# Designing a minibinder for an Amycolatopsis anti-sigma factor antagonist

The target is an anti-sigma factor antagonist from Amycolatopsis.

Target sequence: MTGDGMGPPPGPAQEQLLTLTVDEHDDAVVLTLTGEVDGLTAARLRDAVTWALAELDGRVLVLDLTAVGFLGAPGLRLLFDTAALAAMVPGYRTLRVVVDRNRPVPGPLEITGLDKVLALYHEVSDALAG

Starting binder sequence: SLTRRELVEEIAKRYGVDPDELERKVREMLEEYLGGRDIEKLLDNAFEFFSEPGNEPILSIFIALVFYDYYYYYLFN

This is the structural model for those sequences.
């Protein structure tokens, strides 16, 4: 197993607040987040999304937020930016977002209206199937 | 079909925002995430995307976020 194509490495102290992992598939890149997305961690997520967008090469981007405990305004802005970029860049597919309906993240998406512009799924397998 | 500048002017007028600021904010978003690519072609594509009627919900959220800080007030109040 080579380390090529791996996402940004976690930093020391900020790792505990947000962990990101990347799983590449034939038709998708899955970015899995664990922890909290706020003003302290948003830059790390932005770096990972930036890397993922550069690596899509016609694949779908799947953001797995099922293990995210908090999604603040910086994270919501980043989700919007990612969805918009994935939709408007030629050759890109839509952004697919996985949320656990029994955890906090769906609330902010509904309040902001992002649930109306995001492709939401409840399991990664459903997001991969399309 | 309209040029990029014509699309920018049309959208800016519709939302009551400065067209130069609108183009700058879209450019900044593209550069932040997709820097190192042909930014001018990406800008052309972005404004063609925003001009499509089916994409009005995405455009309206973008305007609210970058010009009016809309989500911040509703998330923290």
């Amino acid at each position: 197993m080579t380390g090529d194509g791996m996402g940004p490495p976690p930093g020391p102290a900020q790792e505990q607040l947000l962990t990101l992992t990347v799983d590449e598939h034939d038709d998708a890149v899955v970015l899995t987040l664990t922890g909290e997305v706020d003003g302290l961690t948003a830059a790390r997520l932005r770096d990972a999304v930036t890397w993922a967008l550069a690596e899509l090469d016609g694949r779908v981007l799947v953001l797995d937020l099922t293990a995210v405990g908090f999604l603040g305004a910086p994270g919501l802005r980043l989700l919007f930016d990612t969805a918009a970029l994935a939709a408007m860049v030629p050759g890109y597919r839509t952004l697919r977002v996985v949320v656990d309906r029994n955890r906090p993240v769906p609330g902010p998406l509904e309040i902001t209206g992002l649930d109306k512009v995001l492709a939401l799924y409840h399991e990664v397998s459903d997001a991969l199937a399309g | 079909s309209l040029t990029r500048r014509e699309l920018v002017e049309e959208i800016a007028k519709r939302y009551g925002v400065d067209p130069d600021e609108l183009e700058r904010k879209v450019r900044e978003m593209l550069e932040e995430y997709l820097g190192g690519r042909d930014i001018e072609k990406l800008l052309d594509n972005a404004f063609e995307f925003f001009s499509e009627p089916g994409n009005e919900p995405i455009l309206s959220i973008f305007i609210a976020l970058v010009f009016y800080d809309y989500y911040y007030y509703y998330l923290f109040n």

None of these binders has been made or tested, and all structures and binding effects are computed predictions.

## The second helix and the target's Phe80

The first trial puts lysine in place of the binder's Met29, and predicted affinity decreases. In the template, meaning the best design so far, this second-helix methionine lies against the target's Asp81 and Met88. Lysine might seem a partner for the aspartate, but the variant cannot be placed reliably on the target. An uncharged, greasy chain probably suits Met88 better.

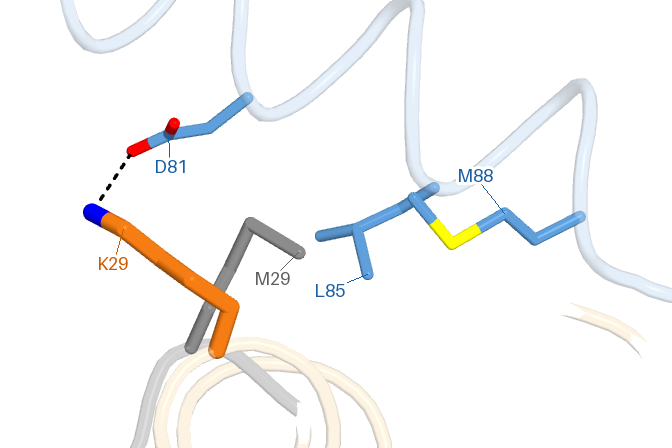
Lysine in place of Met29 near the target's Asp81, Leu85 and Met88, with the old side chain gray, the new one orange and target residues blue. Dashes in these pictures mark polar contacts in a single prediction; some don't hold up in repeat predictions, and the text doesn't count them.

Trial 2 combines glutamine in place of Leu30 with asparagine in place of Leu75, and the predicted effect is strongly negative. Leu30 grazes the target's Leu85, while Leu75, in the fifth helix, brushes the target's Thr112. With both made polar, the binding mode becomes uncertain. Such light contacts hardly explain the loss, and either mutation could be responsible.

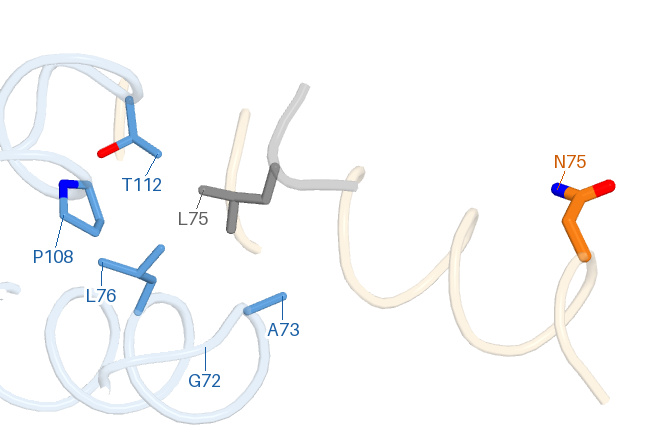
Asparagine in place of Leu75, overlaid on the template's pose, near the target's Ala73, Leu76, Pro108 and Thr112.

With asparagine in place of Phe62 in trial 3, predicted affinity falls sharply. The template's ring projects from the fourth helix onto the target's Phe80. A small amide cannot offer that broad nonpolar face, which may be why no dependable complex emerges.

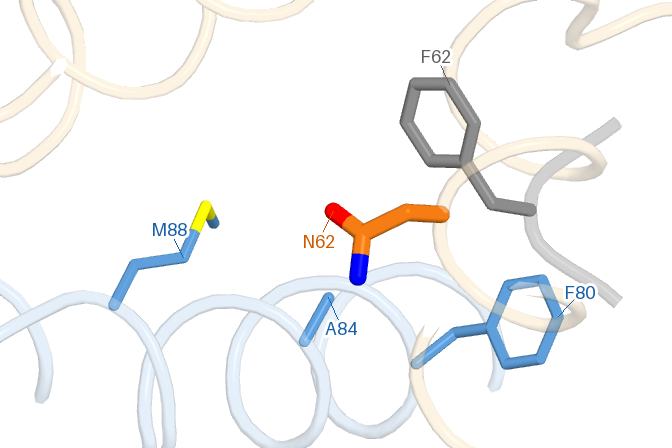
Asparagine in place of Phe62 near the target's Phe80, Ala84 and Met88.

Trial 4, aspartate in place of Tyr33, has a large negative predicted effect. The tyrosine reaches from the second helix across the target's Arg46, Leu78, Asp81 and Leu85, and the variant has no trustworthy pose. Aspartate is too short to cover those leucines and would bring a like charge toward Asp81.

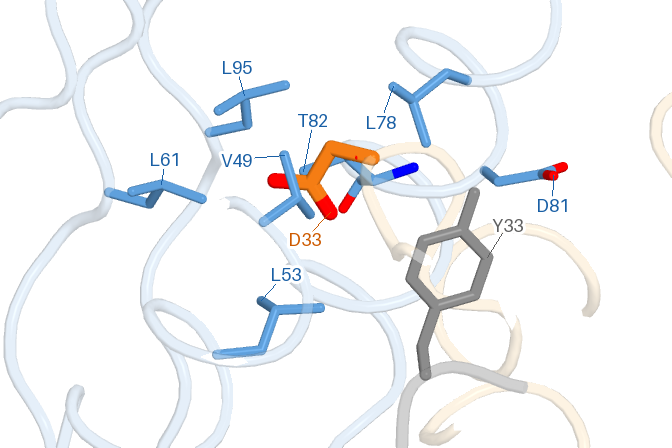
Aspartate in place of Tyr33, overlaid on the template's pose, near the target's Val49, Leu53, Leu78 and Asp81.

Glutamate in place of Arg37, in trial 5, leaves predicted affinity about the same. In this template, neither side chain keeps a lasting contact from the loop after the second helix, so the charge reversal seems to go unnoticed. Arginine stays.

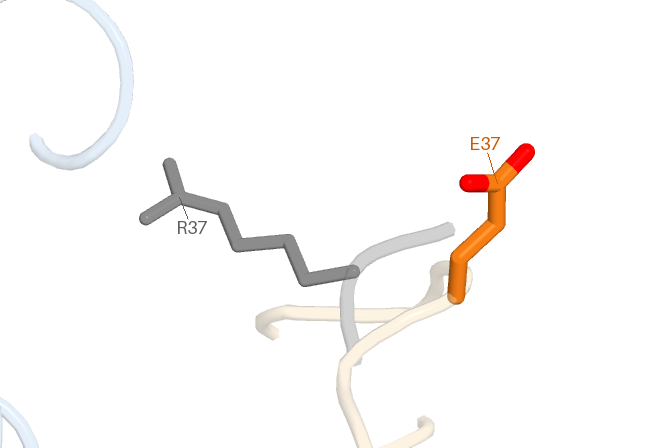
Glutamate in place of Arg37, with the template overlaid on the new pose and no target residue close enough to draw.

Trial 6 tries lysine in place of Tyr33, and predicted affinity drops steeply. The pose is again uncertain. Since both charges fare badly here, the likelier problem is losing the ring that covers the target's Leu78 and Leu85.

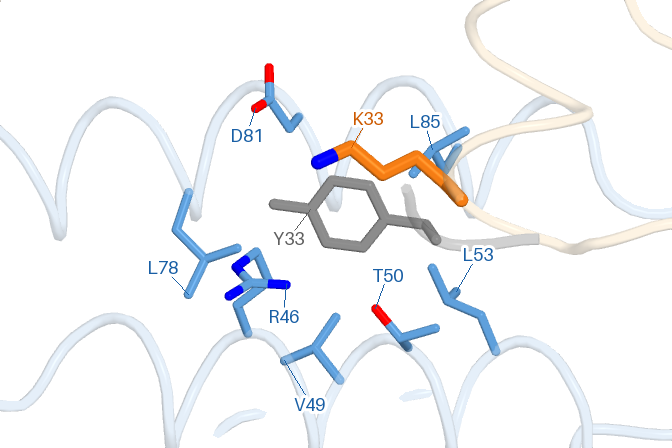
Lysine in place of Tyr33 near the target's Arg46, Leu78, Asp81 and Leu85.

## The fourth helix and its neighbors

In trial 7, lysine in place of Ser60 has a positive predicted effect. Neither residue at this fourth-helix position holds a contact with the target, and the binder's Tyr33 actually loses touch with the target's Leu78. The contacts do not explain the gain, though lysine generally favors a helix more than serine does. Lys60 enters the template.

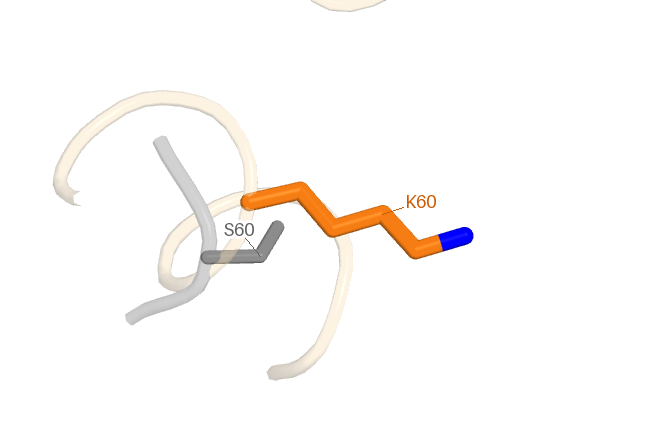
Lysine in place of Ser60, with no target residue close enough to draw.

Trial 8 pairs asparagine in place of Val66 with aspartate in place of Tyr70, and predicted affinity increases. Valine only skims the target's Arg77, whereas the asparagine hydrogen-bonds to it, as does the backbone of the binder's Leu65 now. Position 70, in the fifth helix, stays off the target. Elsewhere, the binder's Glu32 settles against the target's Arg46 and Tyr33 regains the target's Leu78, while Ile61 leaves the target's Gly113. Polar partners for Arg77 are a plausible benefit, but neither mutation is tested alone. Both are carried forward.

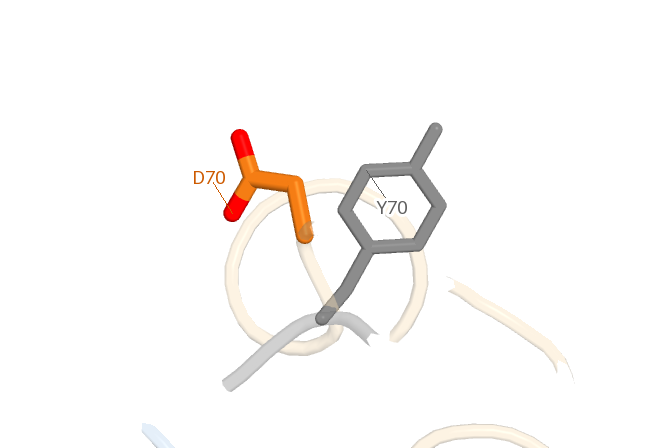
Aspartate in place of Tyr70, with no target residue close enough to draw.

Phenylalanine in place of Asn45 makes trial 9, and the predicted effect is strongly negative. This third-helix asparagine has no stable contact in the current template. The ring reaches the target's Pro90, and the binder adds contacts with the target's Leu85, Leu114 and Arg77. These gains do not account for the result, and they show that more contact need not mean a better design.

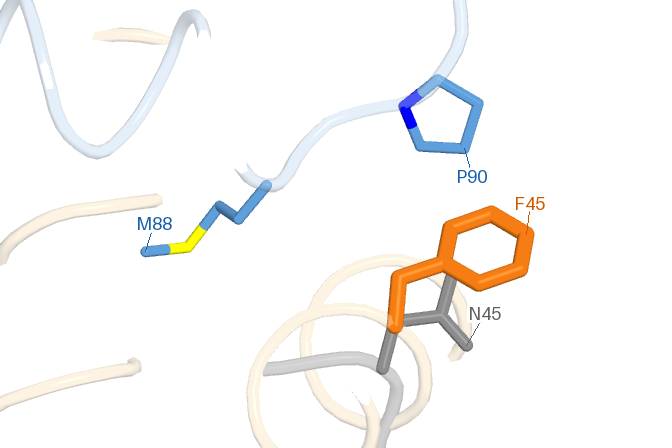
Phenylalanine in place of Asn45 near the target's Met88 and Pro90.

Predicted affinity decreases in trial 10, with tyrosine in place of Leu42 and leucine in place of Ile58. The tyrosine, in the third helix, turns a glancing contact with the target's Val89 into a fuller one. Leu58, in the fourth, keeps the target's Phe80 but trades Ala84 for Val117. The binder's Leu65 gains packing against the target's Arg77, and Phe76 loses the target's Ile111. This reshuffling points to no clear cause in either mutation.

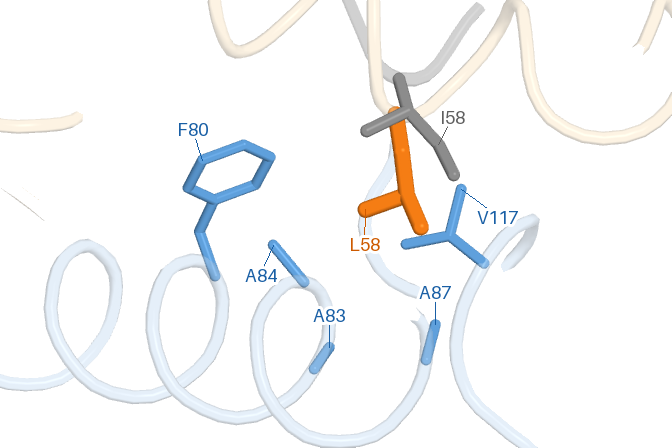
Leucine in place of Ile58 near the target's Phe80, Ala84 and Val117.

Trial 11 places lysine in the position of Phe62, and predicted affinity decreases greatly. The lysine still lies along the target's Phe80 and even forms a salt bridge with its Asp81, but the binder's Met29 and Phe50 both lose the target's Met88. As with asparagine, the ring's bulk seems to be missed, and an ion pair does not make up for it.

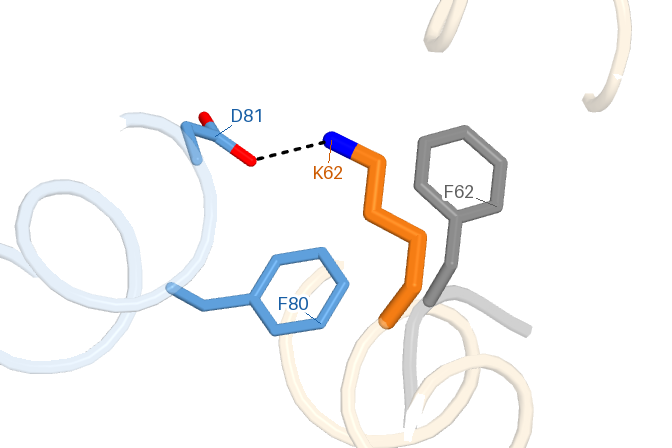
Lysine in place of Phe62 beside the target's Phe80 and Asp81.

With phenylalanine in place of Leu65, trial 12 shows no appreciable change in predicted affinity. Leucine touches the target's Phe80 and bonds to its Arg77 through the backbone. The ring spreads over the target's Leu76, Arg77 and Phe80, but the hydrogen bond goes. Gain and loss may cancel, and the template keeps leucine.

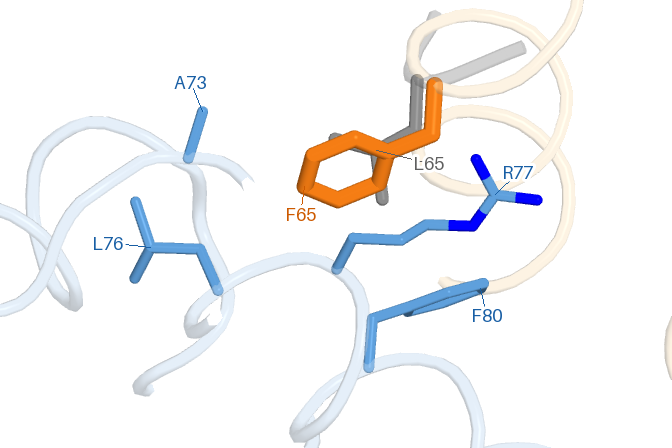
Phenylalanine in place of Leu65 near the target's Leu76, Arg77 and Phe80.

## The loop and the flanking helices

The predicted effect of phenylalanine in place of Tyr71, in trial 13, is neutral. This fifth-helix position loses its contact with the target's Thr112, and the binder's Phe76 slips off the target's Ile111. Neither contact appears to matter much, and the mutation is not kept.

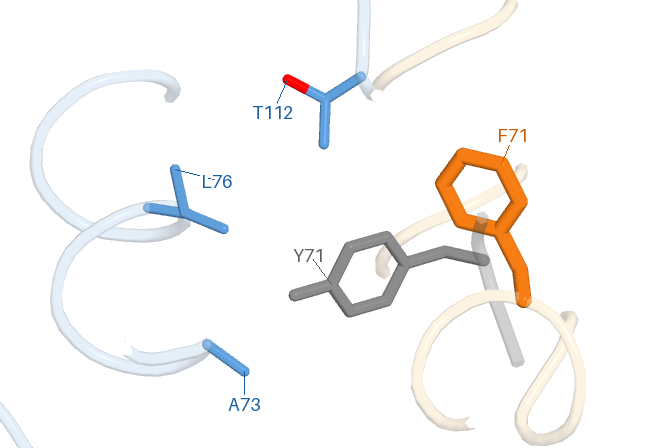
Phenylalanine in place of Tyr71 near the target's Ala73, Leu76 and Thr112.

Trial 14 introduces proline in place of Gly35, and predicted affinity increases greatly. Glycine, in the loop after the second helix, has no persistent contact, whereas proline rests on the target's Thr50. The binder's Tyr33 now also reaches the target's Val49 and Leu53, Met29 gains the target's Leu85, and Glu32 no longer sits near the like charge of the target's Asp81. Proline restricts the backbone, so it may hold the loop in a shape that seats the whole helix better. Pro35 joins the template.

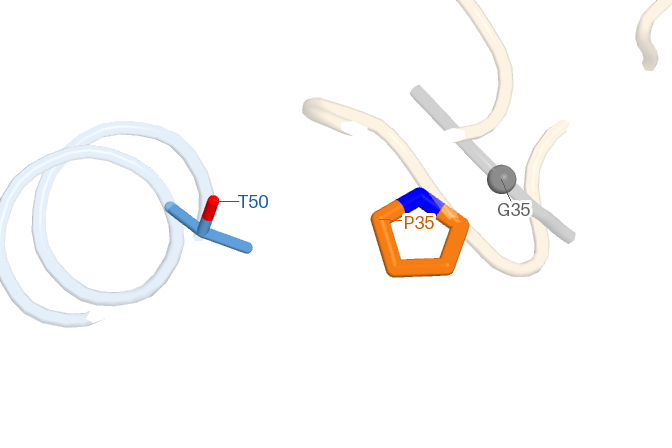
Proline in place of Gly35 beside the target's Thr50.

For trial 15, lysine in place of Asn45 and valine in place of Phe62, the predicted effect is large and negative. Asn45 touches the target's Pro90 in this template, and lysine does the same. Valine falls short of the target's Phe80, and the binder's Met29 loses the target's Leu85. Losing the ring fits the earlier results at position 62, although the lysine may contribute.

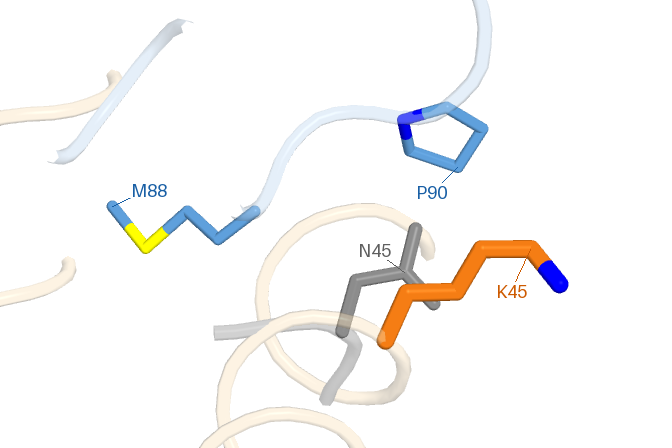
Lysine in place of Asn45 near the target's Met88 and Pro90.

Methionine in place of Tyr72 lowers predicted affinity in trial 16. The fifth-helix tyrosine lies against the target's Ala73 and hydrogen-bonds to its backbone. Methionine keeps Ala73 and adds the target's Leu76 and Thr112, but makes no such bond. A rigid ring with a polar anchor seems more useful here than wider, flexible contact.

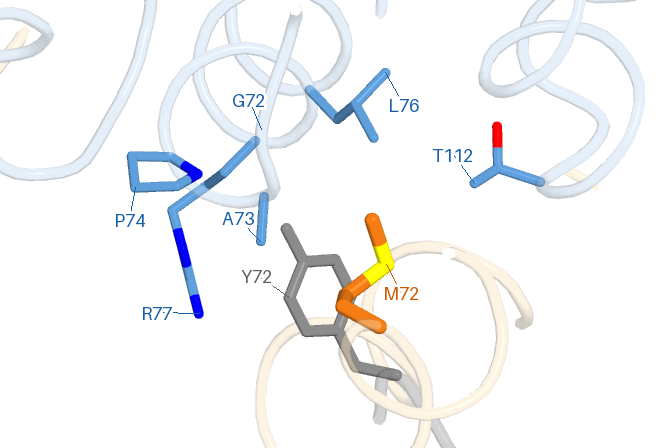
Methionine in place of Tyr72 near the target's Ala73, Leu76 and Thr112.

Trial 17 has isoleucine in place of Ala46 and glutamate in place of Tyr72, and predicted affinity falls a long way. In the third helix, isoleucine presses on the target's Met88, which alanine only grazes. Meanwhile the binder's Met29 loses Met88, and Tyr33 loses the target's Val49 and Leu53. Glutamate gives up both the packing and the hydrogen bond at the target's Ala73. Crowding near Met88, the missing tyrosine or both could be the cause.

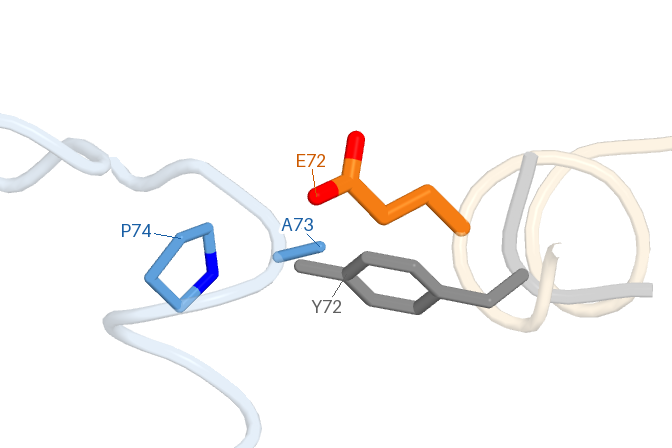
Glutamate in place of Tyr72, with the template overlaid on the new pose, near the target's Ala73 and Pro74.

Histidine in place of Leu30 and lysine in place of Ala46 give a strongly negative predicted effect in trial 18. Leu30 now sits against the target's Leu85, and Ala46 just meets its Met88. The variant has no reliable pose. Both mutations bring polar groups toward a hydrophobic patch, a likely cost that cannot be divided between them.

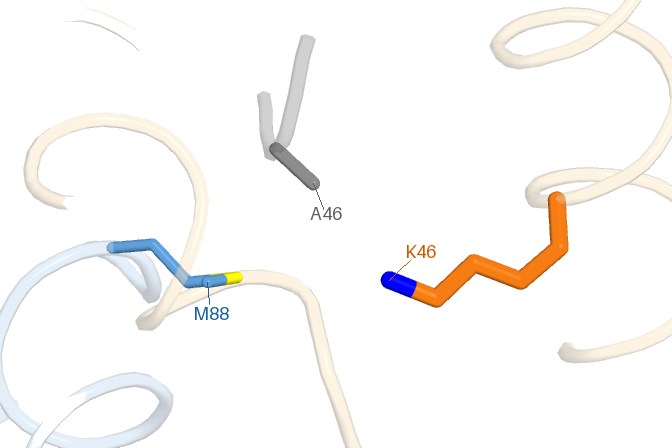
Lysine in place of Ala46, overlaid on the template's pose, near the target's Met88.

In trial 19, serine in place of Phe62 and alanine in place of Leu65 sharply decrease predicted affinity. Both positions lose the target's Phe80, although Ala65 keeps the backbone bond to the target's Arg77 and lies against it. The binder's Leu34 shifts from the target's Leu53 toward Leu85 and Val89, and Tyr33 loses its hydrogen bond to the target's Asp81. Uncovering Phe80 is the probable cost, with each mutation's share unknown.

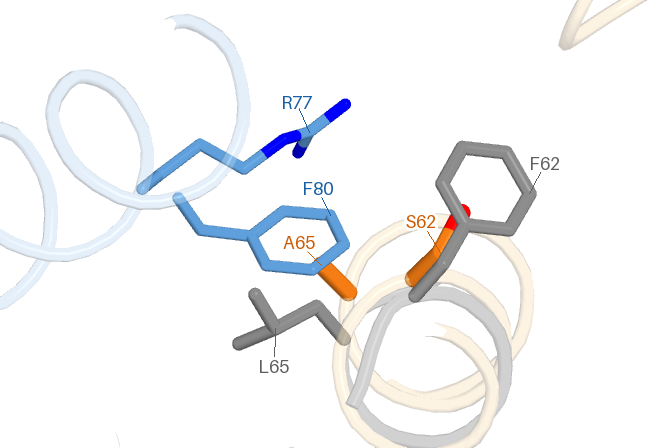
Serine in place of Phe62 and alanine in place of Leu65 near the target's Arg77 and Phe80.

## The whole interface

The best design is the template from trial 14, which carries Pro35, Lys60, Asn66 and Asp70. Its predicted affinity is far above that of the start, and its interface is modelled with confidence.

Final binder sequence: SLTRRELVEEIAKRYGVDPDELERKVREMLEEYLPGRDIEKLLDNAFEFFSEPGNEPILKIFIALNFYDDYYYYLFN

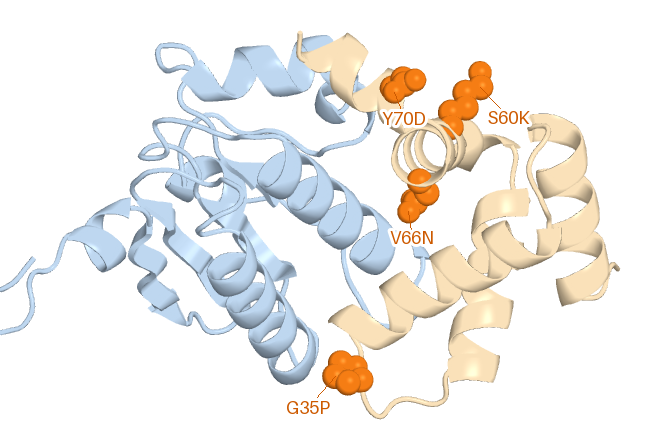
The final complex, with the target pale blue, the binder pale orange and side chains that differ from the start as orange spheres.

The predictions favor a hydrophobic core with well-placed polar contacts around it. The target's Phe80 wants cover from the binder's Ile58, Ile61, Leu65 and especially an aromatic ring at position 62. The patch around the target's Leu85 and Met88 suits the binder's nonpolar Met29, Leu30, Phe49 and Phe50. The binder's Tyr33 spans the target's Val49, Leu53, Leu78 and Leu85 and hydrogen-bonds to Asp81, with proline favored in the adjoining loop at position 35.

At the edges, the binder's Glu32 pairs with the target's Arg46, Asn66 bonds to the target's Arg77, and tyrosine is preferred at position 72 for the backbone of the target's Ala73. The binder's Arg37 now bonds to the target's Tyr92 and Leu53 backbone, so its earlier tolerance of glutamate may no longer hold.

The predictions argue against charges at binder positions 29, 33 and 62, a small side chain at 62, and phenylalanine at 45. Bulk at position 46 is also suspect, though tried only alongside other mutations. An extra contact or salt bridge is a poor trade when it costs a well-seated aromatic ring.